# A nanobody interface on an extensin family protein

A histidine on a helix, flanked by an isoleucine on one side and a glutamate on the other, marked the site examined on this extensin family protein from Rhodobacterales. A nearby strand and several loops completed the surface.

Target sequence: MSAIPGKIKGCGVENPVSVTSVAGIPLSRAATMDCNTAITLHNWVEKGVKPAVGRLGGGVARIDVISGYSCRTRNNQKGKRISEHGKGKAVDISGITLANGVSISVLKGWNSKAQGKLLRAMHQSACGPFGTVLGPSANSFHRDHFHFDTAKYRSGSYCK

The binder was a nanobody (VHH), with this starting sequence: EVQLVESGGGVVQPGGSLRLSCAASGSTSNTLLMAWYRQAPGKQRELVALIYNSGSTRSADSVKGRFTISRVNAKDTVYLQMNSLRPEDTALYYCYMMKIVRKKAVEYWGQGTLVTVSS

Predicted starting complex, target first:
């Protein structure tokens, strides 16, 4: 399995996989990540997303993904260090699309009564499986998405 | 390039048992996990039981204690042992595999085998 060499120090993925769907649910775009992160994402969709959505709108039909692997050499505004995206350990989620076509986005839904409850359930369900779980309550950089990563900086999950 | 073929479905009375088999044609190298899903009429497809490459397993709460997923060391066959069957277990049962093919995580689904639990 060939690695993705990083363009700058700290970037790269030794055993990368491109993920286009998990648990029978397509992603809105392919996301590259390591195998453990792919397995963790599968688990989150099965144990977190599907139960939170249930039958609403015919069920979850798509996970709206912003990014997986990303190694930015310039304009990395929040990374004084290489983010876990540069190691293939992170995925950014902007929302979900239901089978009836309704989109539930983090940006528009987080502070709504009904969609906010659903989005908060999805966010909370990532705590445990992922090591770092960030959302709109963490800081302004995350007001429009969730950040999940599998990095093990600590002995438990950091969830905001 | 991988085909999953389920067998072992049939009609059984409540309280009975069935064993489903899933044979994989092609290479099973780089498998991340295998699973059984089911879909009852008018319902969404749901995970029943899952086995990771490590050998660890998980089951849906609705079947816990009654259904067991297993894999033989030959690694191209996965089983679902179904005990104490109930009418609500009636469904089309699908074999599932997620594996790496040319740097992609690819999902494979079988055609399904029908399990009917009725008196």
């Amino acid at each position: 399995m060939s690695a993705i060499p990083g363009k700058i120090k700290g970037c790269g993925v030794e055993n990368p996989v491109s993920v286009t769907s998990v648990a029978g649910i397509p992603l809105s775009r392919a996301a590259t990540m390591d195998c453990n992160t792919a397995i963790t994402l599968h688990n989150w969709v099965e144990k977190g997303v599907k139960p939170a959505v249930g039958r609403l709108g015919g069920g979850v039909a798509r996970i709206d993904v912003i990014s997986g692997y990303s190694c930015r050499t310039r304009n990395n505004q929040k990374g004084k260090r290489i983010s876990e995206h540069g190691k293939g350990k992170a995925v950014d989620i902007s929302g979900i699309t239901l089978a009836n076509g309704v989109s539930i986005s983090v940006l528009k839904g987080w502070n709504s009564k009904a969609q906010g409850k659903l989005l908060r359930a999805m966010h909370q369900s990532a705590c445990g499986p992922f090591g770092t779980v960030l959302g709109p309550s963490a800081n302004s950089f995350h007001r429009d998405h969730f950040h999940f990563d599998t990095a093990k900086y600590r002995s438990g999950s950091y969830c905001k | 390039e991988v085909q999953l073929v389920e067998s072992g479905g049939g009609v059984v009375q409540p309280g009975g048992s069935l064993r489903l088999s899933c044979a994989a044609s092609g290479s099973t190298s780089n498998t991340l996990l295998m699973a059984w899903y089911r879909q009852a009429p008018g319902k969404q497809r749901e995970l029943v039981a899952l086995i990771y490459n490590s050998g660890s397993t998980r089951s849906a709460d609705s079947v816990k204690g009654r259904f067991t997923i297993s894999r033989v060391n030959a690694k191209d066959t996965v089983y679902l042992q179904m005990n104490s069957l109930r009418p609500e277990d009636t469904a089309l049962y699908y074999c599932y595999m997620m594996k790496i093919v040319r740097k992609k995580a690819v999902e494979y689904w079988g055609q399904g085998t029908l399990v009917t639990v009725s008196s």

All structures and binding outcomes described here were computed, not measured. Residues are numbered sequentially along each chain, without an antibody numbering scheme. A script chose the mutations, all in the binder, and each variant was compared with the working design, the best obtained up to that point.

At the start, the binder's first two complementarity-determining loops, CDR1 and CDR2, met the target helix at Cys35, Ile39 and His42, while its framework residues Tyr37 and Leu47 lay against target Glu46. CDR3 ran along the target strand, making backbone hydrogen bonds with Ser18, and reached the loop from Ser21 to Gly24.

## The face of the target helix

Introduced together, lysine in place of Leu33 and isoleucine in place of Lys104 were a large setback for predicted binding. Leu33, in CDR1, had rested on target His42, whereas Lys104, in CDR3, had only grazed target Ser18. The variant could not be placed reliably on the target. Putting a charge at a packing position was a plausible cause, although the two mutations were not separated.

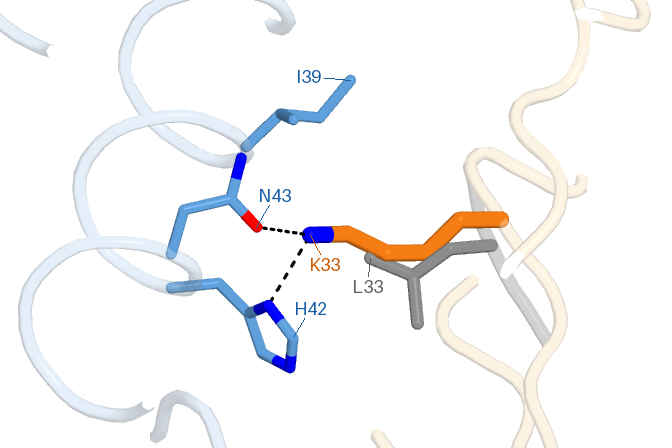
Lysine in place of Leu33 near target Ile39, His42 and Asn43, with the old side chain gray, the new one orange and target residues blue. Dashes in these pictures mark polar contacts in a single prediction; a bond that most other predictions lack is treated as absent in the text.

Against the working design, glutamine in place of Arg58 with leucine in place of Tyr96 was predicted to give a much poorer binder. Arg58, in CDR2, had sat near the similarly charged target Lys47, and Tyr96, in CDR3, had made marginal contact with target Ala23 and His42. Any relief of charge repulsion was apparently outweighed, since no dependable binding geometry emerged. The earlier contacts did not explain so large a loss.

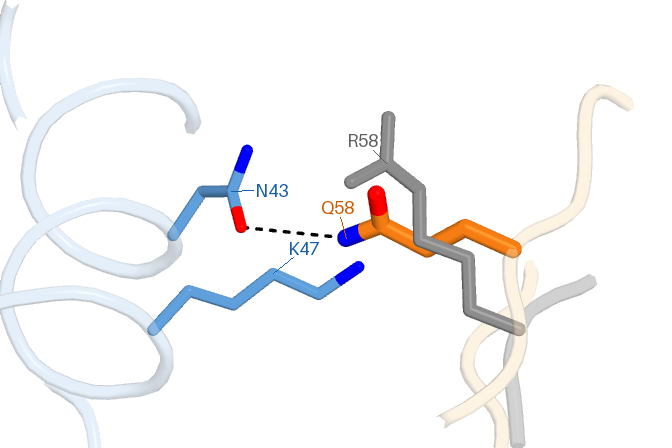
Glutamine in place of Arg58, with target Asn43 and Lys47.

For alanine in place of Leu32, the computed consequence for complex formation was a large loss. This CDR1 leucine had covered target Cys35 and Ile39, one helical turn apart, and without it the binder's position became uncertain. Alanine's methyl group was probably too short to span that hydrophobic patch. The starting sequence remained the working design.

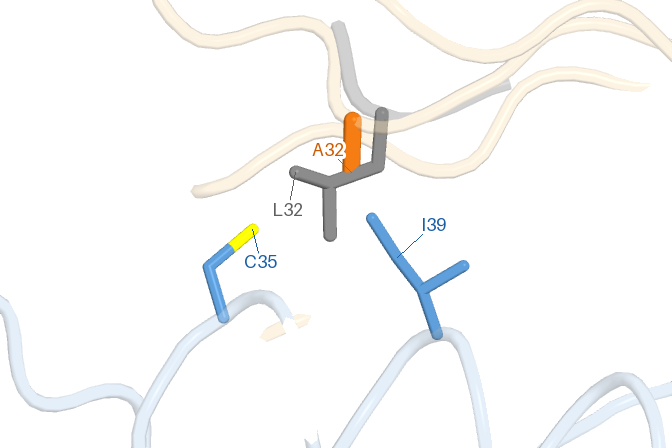
Alanine in place of Leu32, with target Cys35 and Ile39.

## The target strand and the neighboring helix

Lysine in place of Ile100 was estimated to boost binding. The CDR3 isoleucine had made nonpolar contacts with target Met1 and Val17. Lysine gave up the first, kept the second and added hydrogen bonds to target Asn15 and the backbone of Pro16, while binder Met98 gained contact with target Ile39. Lysine seemed to suit this partly polar spot because its methylene chain can pack while its amino group donates hydrogen bonds. The mutation was carried forward.

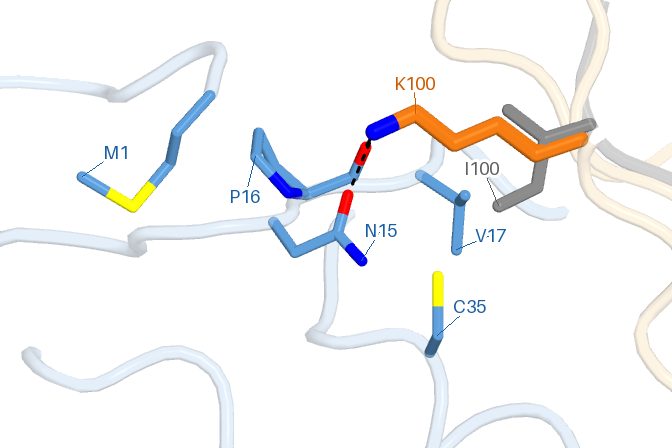
Lysine in place of Ile100, with target Met1, Asn15, Pro16, Val17 and Cys35.

With leucine in place of Tyr52 and proline in place of Tyr96, the modelled interface was plausibly far less stable. In the working design, Tyr52 of CDR2 lay on target Ile39, and Tyr96 now lay on target His42. The variant lacked both rings and had no well-defined bound arrangement. Proline, which has no backbone amide hydrogen, may also have disturbed the base of CDR3.

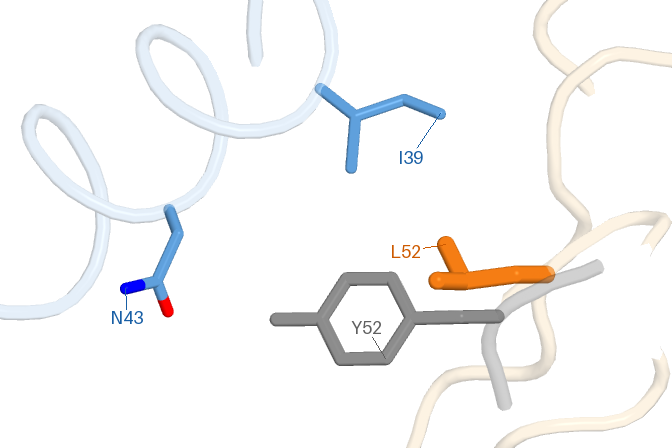
Leucine in place of Tyr52, with target Ile39 and Asn43.

Introduced as a pair, isoleucine in place of Thr31 and methionine in place of Lys103 improved predicted binding. Position 31, in CDR1, had no consistent target contact before or after. At position 103, in CDR3, methionine preserved the backbone hydrogen bond with target Ser18 and added packing against target Ile4 and Pro16, although binder Glu107 ceased to pack against target Ser21. The new hydrophobic contacts offered a possible explanation, but neither mutation was tested alone. Both were retained.

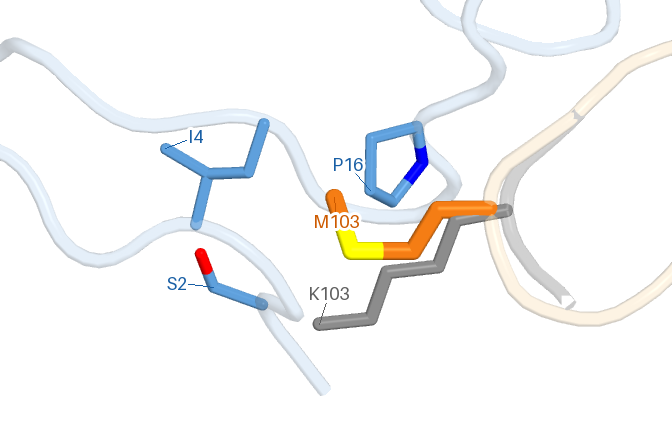
Methionine in place of Lys103, with target Ser2, Ile4 and Pro16.

Relative to that design, isoleucine in place of Leu33 with leucine in place of Ala105 was predicted to give a better binder. Ile33 stayed against target His42. In CDR3, Leu105 kept alanine's contacts with target Val17 and Val19 and its backbone bond to Ser18, and also reached target Ala38, suggesting that it filled nonpolar space between strand and helix.

Elsewhere, binder Met98 gained contact with target His42, and binder Gln44 and Glu107 formed hydrogen bonds to the target backbone at Gly54 and Val22, respectively. Both mutations entered the working design, their separate contributions unresolved.

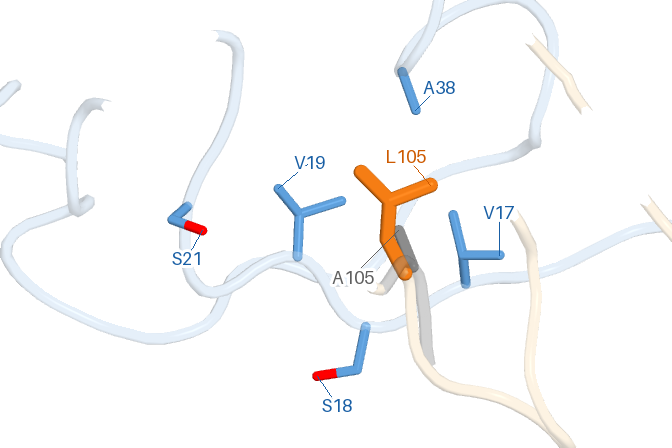
Leucine in place of Ala105, with target Val17, Ser18, Val19, Ser21 and Ala38.

Proline in place of Ile33 brought a large computed loss in complex formation. Isoleucine had leaned on target His42, but the proline variant found no convincing orientation on the target. Its ring may have both restricted the CDR1 backbone and offered the histidine less surface. The mutation was discarded.

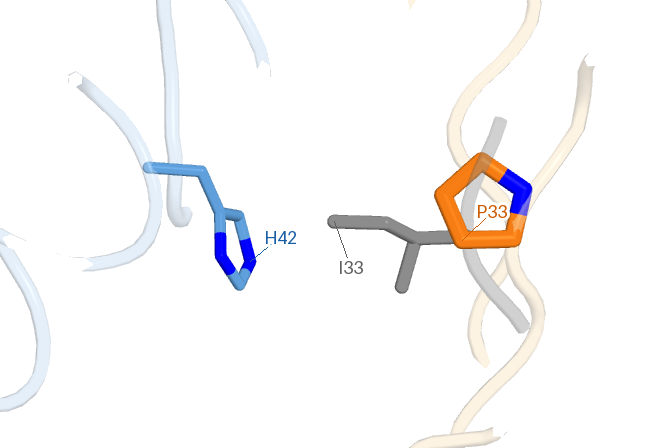
Proline in place of Ile33, overlaid on the earlier design's pose beside target His42.

Serine in place of Tyr52 with tryptophan in place of Lys100 was estimated to diminish binding sharply. Tyr52 had covered target Ile39, and Lys100 had bonded to target Asn15 and Pro16 while lying along Val17. No reliable complex was obtained. Serine offers little packing surface, and a rigid indole is a poor substitute for a flexible amine, so either mutation could have been responsible.

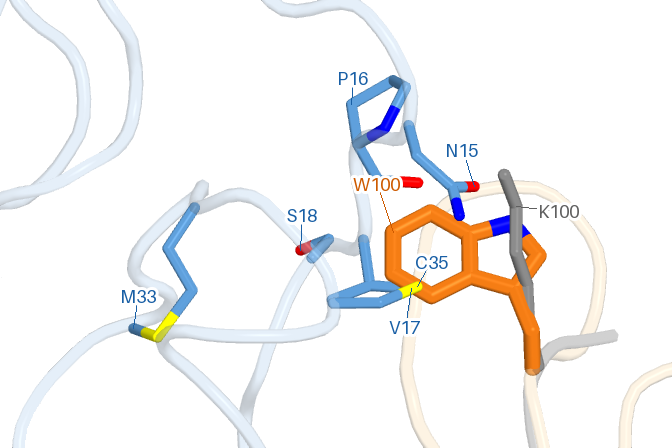
Tryptophan in place of Lys100, overlaid on the earlier design's pose near target Asn15, Pro16, Val17 and Ser18.

After methionine in place of Ile33 and aspartate in place of Lys100, the predicted interface was plausibly much less stable. Met33 still touched target His42 and Asp100 still touched target Val17, but the hydrogen bonds to target Asn15 and Pro16 disappeared. This fitted the chemistry of a short carboxylate, which cannot donate to a backbone carbonyl, although methionine may have shared responsibility for the outcome.

Binder Tyr96 and Met98 also lost their respective contacts with target His42 and Ile39, and binder Glu107 lost its bond to target Val22. A new hydrogen bond from binder Tyr52 to target Asn43 evidently did not compensate.

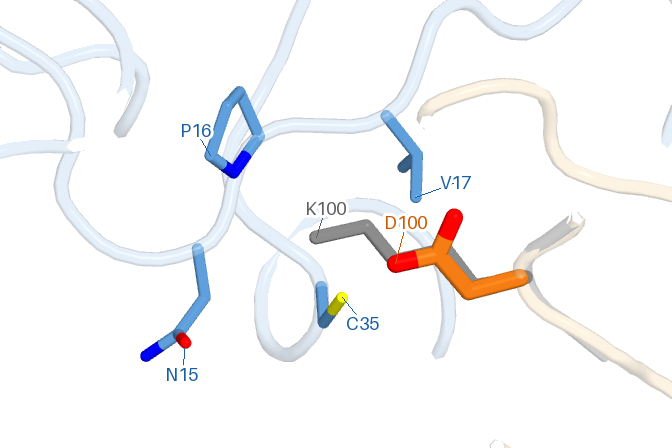
Aspartate in place of Lys100, with target Asn15, Pro16, Val17 and Cys35.

Introduced alone, tyrosine in place of Met103 was roughly neutral for predicted binding. The backbone bond with target Ser18 persisted, while contact with target Ile4 and Pro16 was exchanged for packing and a hydrogen bond at target Ser2. The two sets of interactions appeared to be of similar value, and the working design kept methionine.

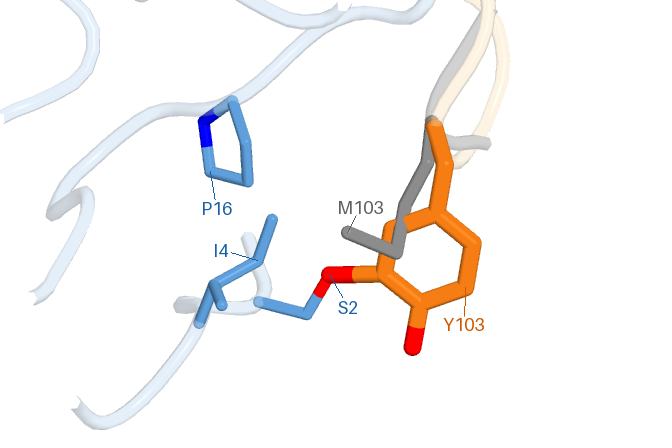
Tyrosine in place of Met103, with target Ser2, Ile4 and Pro16.

## Packing around target Ile39 and His42

Compared with the working design, valine in place of Tyr52 was predicted to leave a poorer binder. Valine only brushed target Ile39, which the aromatic ring had covered. Binder Ile33 picked up contact with that isoleucine, while binder Glu107 lost its bond to the backbone of target Val22. Hydrophobic character alone thus seemed insufficient at position 52 without the reach of the larger side chain.

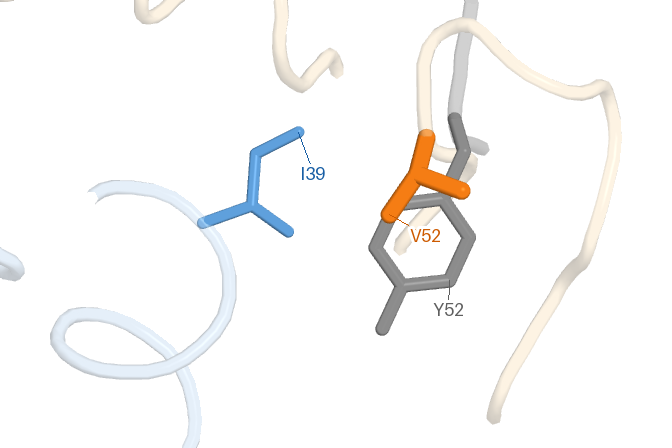
Valine in place of Tyr52, with target Ile39.

The computed effect of tryptophan in place of Tyr96 on complex formation was a large loss. Tryptophan still lay against target His42, and binder Ile33 gained contact with target Ile39. However, hydrogen bonds were lost from binder Tyr37 to target His42, and from binder Gln44 and Glu107 to the target backbone at Gly54 and Val22. Such scattered losses suggested that the larger ring shifted how the binder sat, even with its local contact preserved.

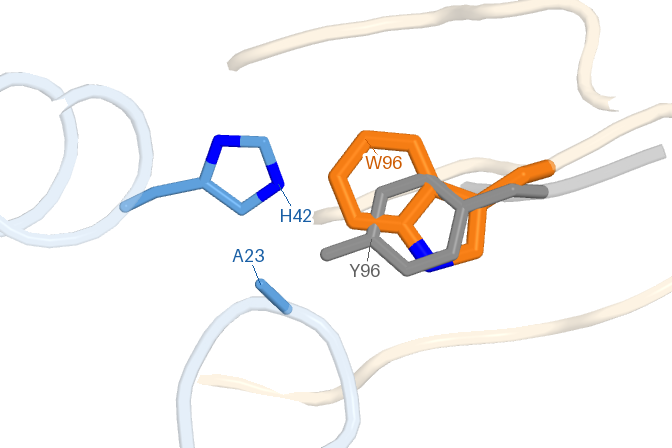
Tryptophan in place of Tyr96, with target Ala23 and His42.

Asparagine in place of Leu32 with glycine in place of Tyr96 was estimated to weaken binding greatly. The first mutation put a polar amide where leucine had covered target Cys35 and Ile39, and the second removed the ring beside target His42. The bound geometry was left unresolved. The result agreed with a need for hydrophobic bulk at position 32, though glycine could also have contributed.

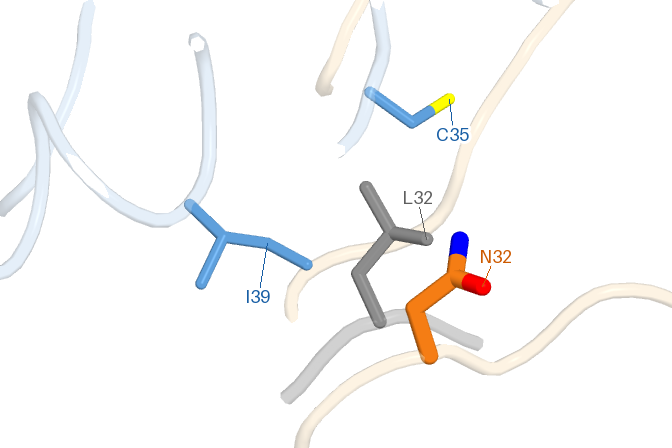
Asparagine in place of Leu32, overlaid on the earlier design's pose beside target Cys35 and Ile39.

With tyrosine in place of Ile33 and phenylalanine in place of Leu50, the interface was expected to be far less stable. Ile33 had pressed against target His42, which Leu50, in CDR2, had only just reached. The variant had no trustworthy placement, possibly because two added aromatic rings crowded the space around the histidine.

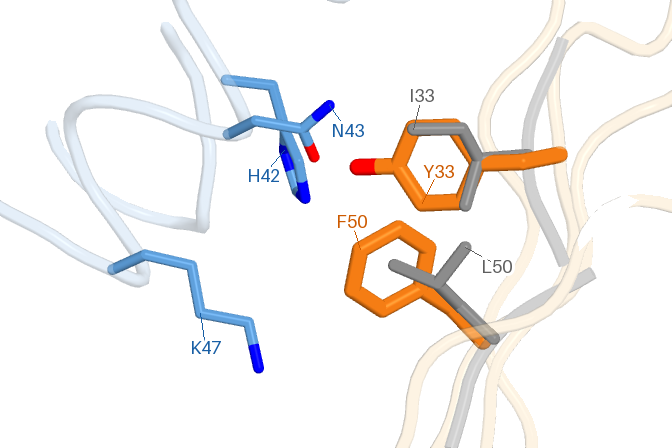
Tyrosine in place of Ile33 and phenylalanine in place of Leu50, with target His42, Asn43 and Lys47.

## Polar contacts on the target loop and helix

Introduced into the working design, arginine in place of Glu107 was a severe setback for predicted binding. This CDR3 glutamate had hydrogen-bonded to target Ser21 and the backbone of Val22, Ala23 and Gly24, while resting against Val22. A carboxylate can accept bonds from consecutive backbone amides, whereas arginine is a longer, positively charged donor. That mismatch probably explained why no credible complex emerged.

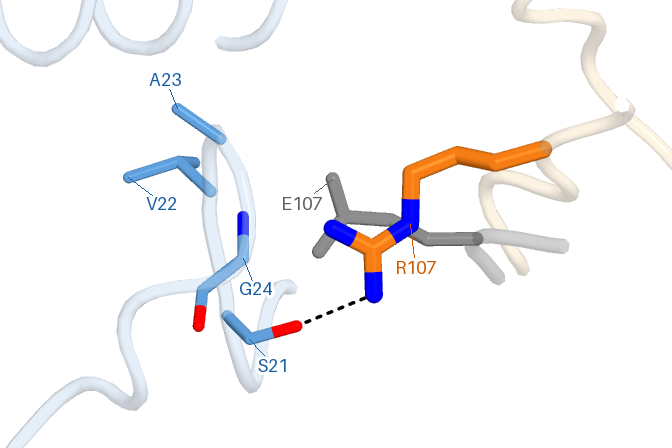
Arginine in place of Glu107, with target Ser21, Val22, Ala23 and Gly24.

Against the same design, lysine in place of Ile33 with glycine in place of Arg58 was predicted to give a much weaker binder. Ile33 had contacted target His42, and Arg58, though still near target Lys47, by then formed a hydrogen bond to target Asn43. The variant could not be positioned with confidence. A charge beside the histidine was again a possible cause, as was removal of the arginine's hydrogen bond, and neither mutation was kept.

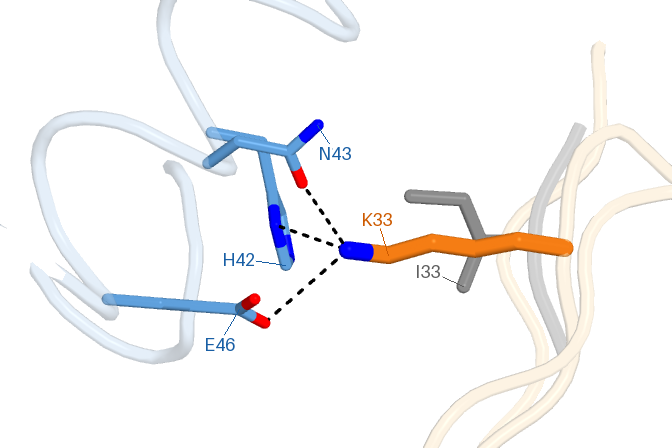
Lysine in place of Ile33, with target His42, Asn43 and Glu46.

## The complete interface

The best design overall carried isoleucine in place of both Thr31 and Leu33, lysine in place of Ile100, methionine in place of Lys103 and leucine in place of Ala105. It was predicted to bind far better than the starting design, and its interface was modelled with confidence.

Final sequence: EVQLVESGGGVVQPGGSLRLSCAASGSTSNILIMAWYRQAPGKQRELVALIYNSGSTRSADSVKGRFTISRVNAKDTVYLQMNSLRPEDTALYYCYMMKKVRMKLVEYWGQGTLVTVSS

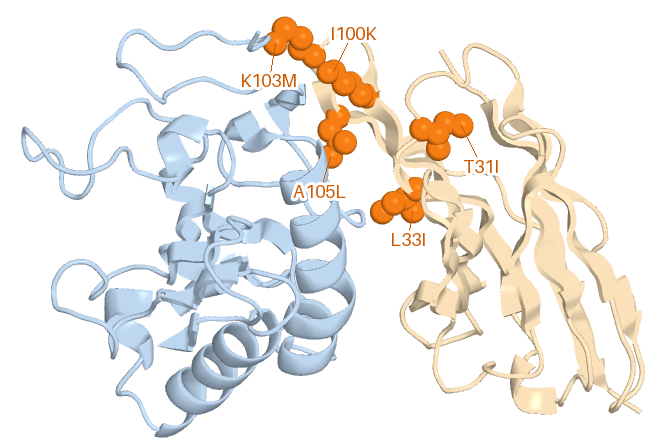
The whole final complex, with the target pale blue, the binder pale orange and side chains that differ from the start as orange spheres.

Along the target strand, the predictions favored a CDR3 that kept backbone bonds to target Ser18 through positions 103 and 105. They favored a long hydrogen-bond donor, Lys100, facing target Asn15 and Pro16, and an acceptor, Glu107, facing the target loop from Ser21 to Gly24. Methionine and tyrosine served about equally at 103. Leucine at 105 bridged strand and helix, although its benefit was seen only alongside Ile33.

On the helix, the predictions favored close, largely hydrophobic packing: binder Leu32 over target Cys35 and Ile39, binder Tyr52 on target Ile39, and binder Tyr96 with a branched aliphatic residue at 33 around target His42. Binder Tyr37 and Met98 also met that histidine but were never varied.

The clearest changes to avoid, each unfavorable alone in the predictions, were alanine at 32, proline at 33, valine at 52, tryptophan at 96 and arginine at 107. Lysine, methionine or tyrosine at 33, smaller residues at 96, aspartate or tryptophan at 100 and replacement of Arg58 were disfavored less certainly, having appeared only in pairs.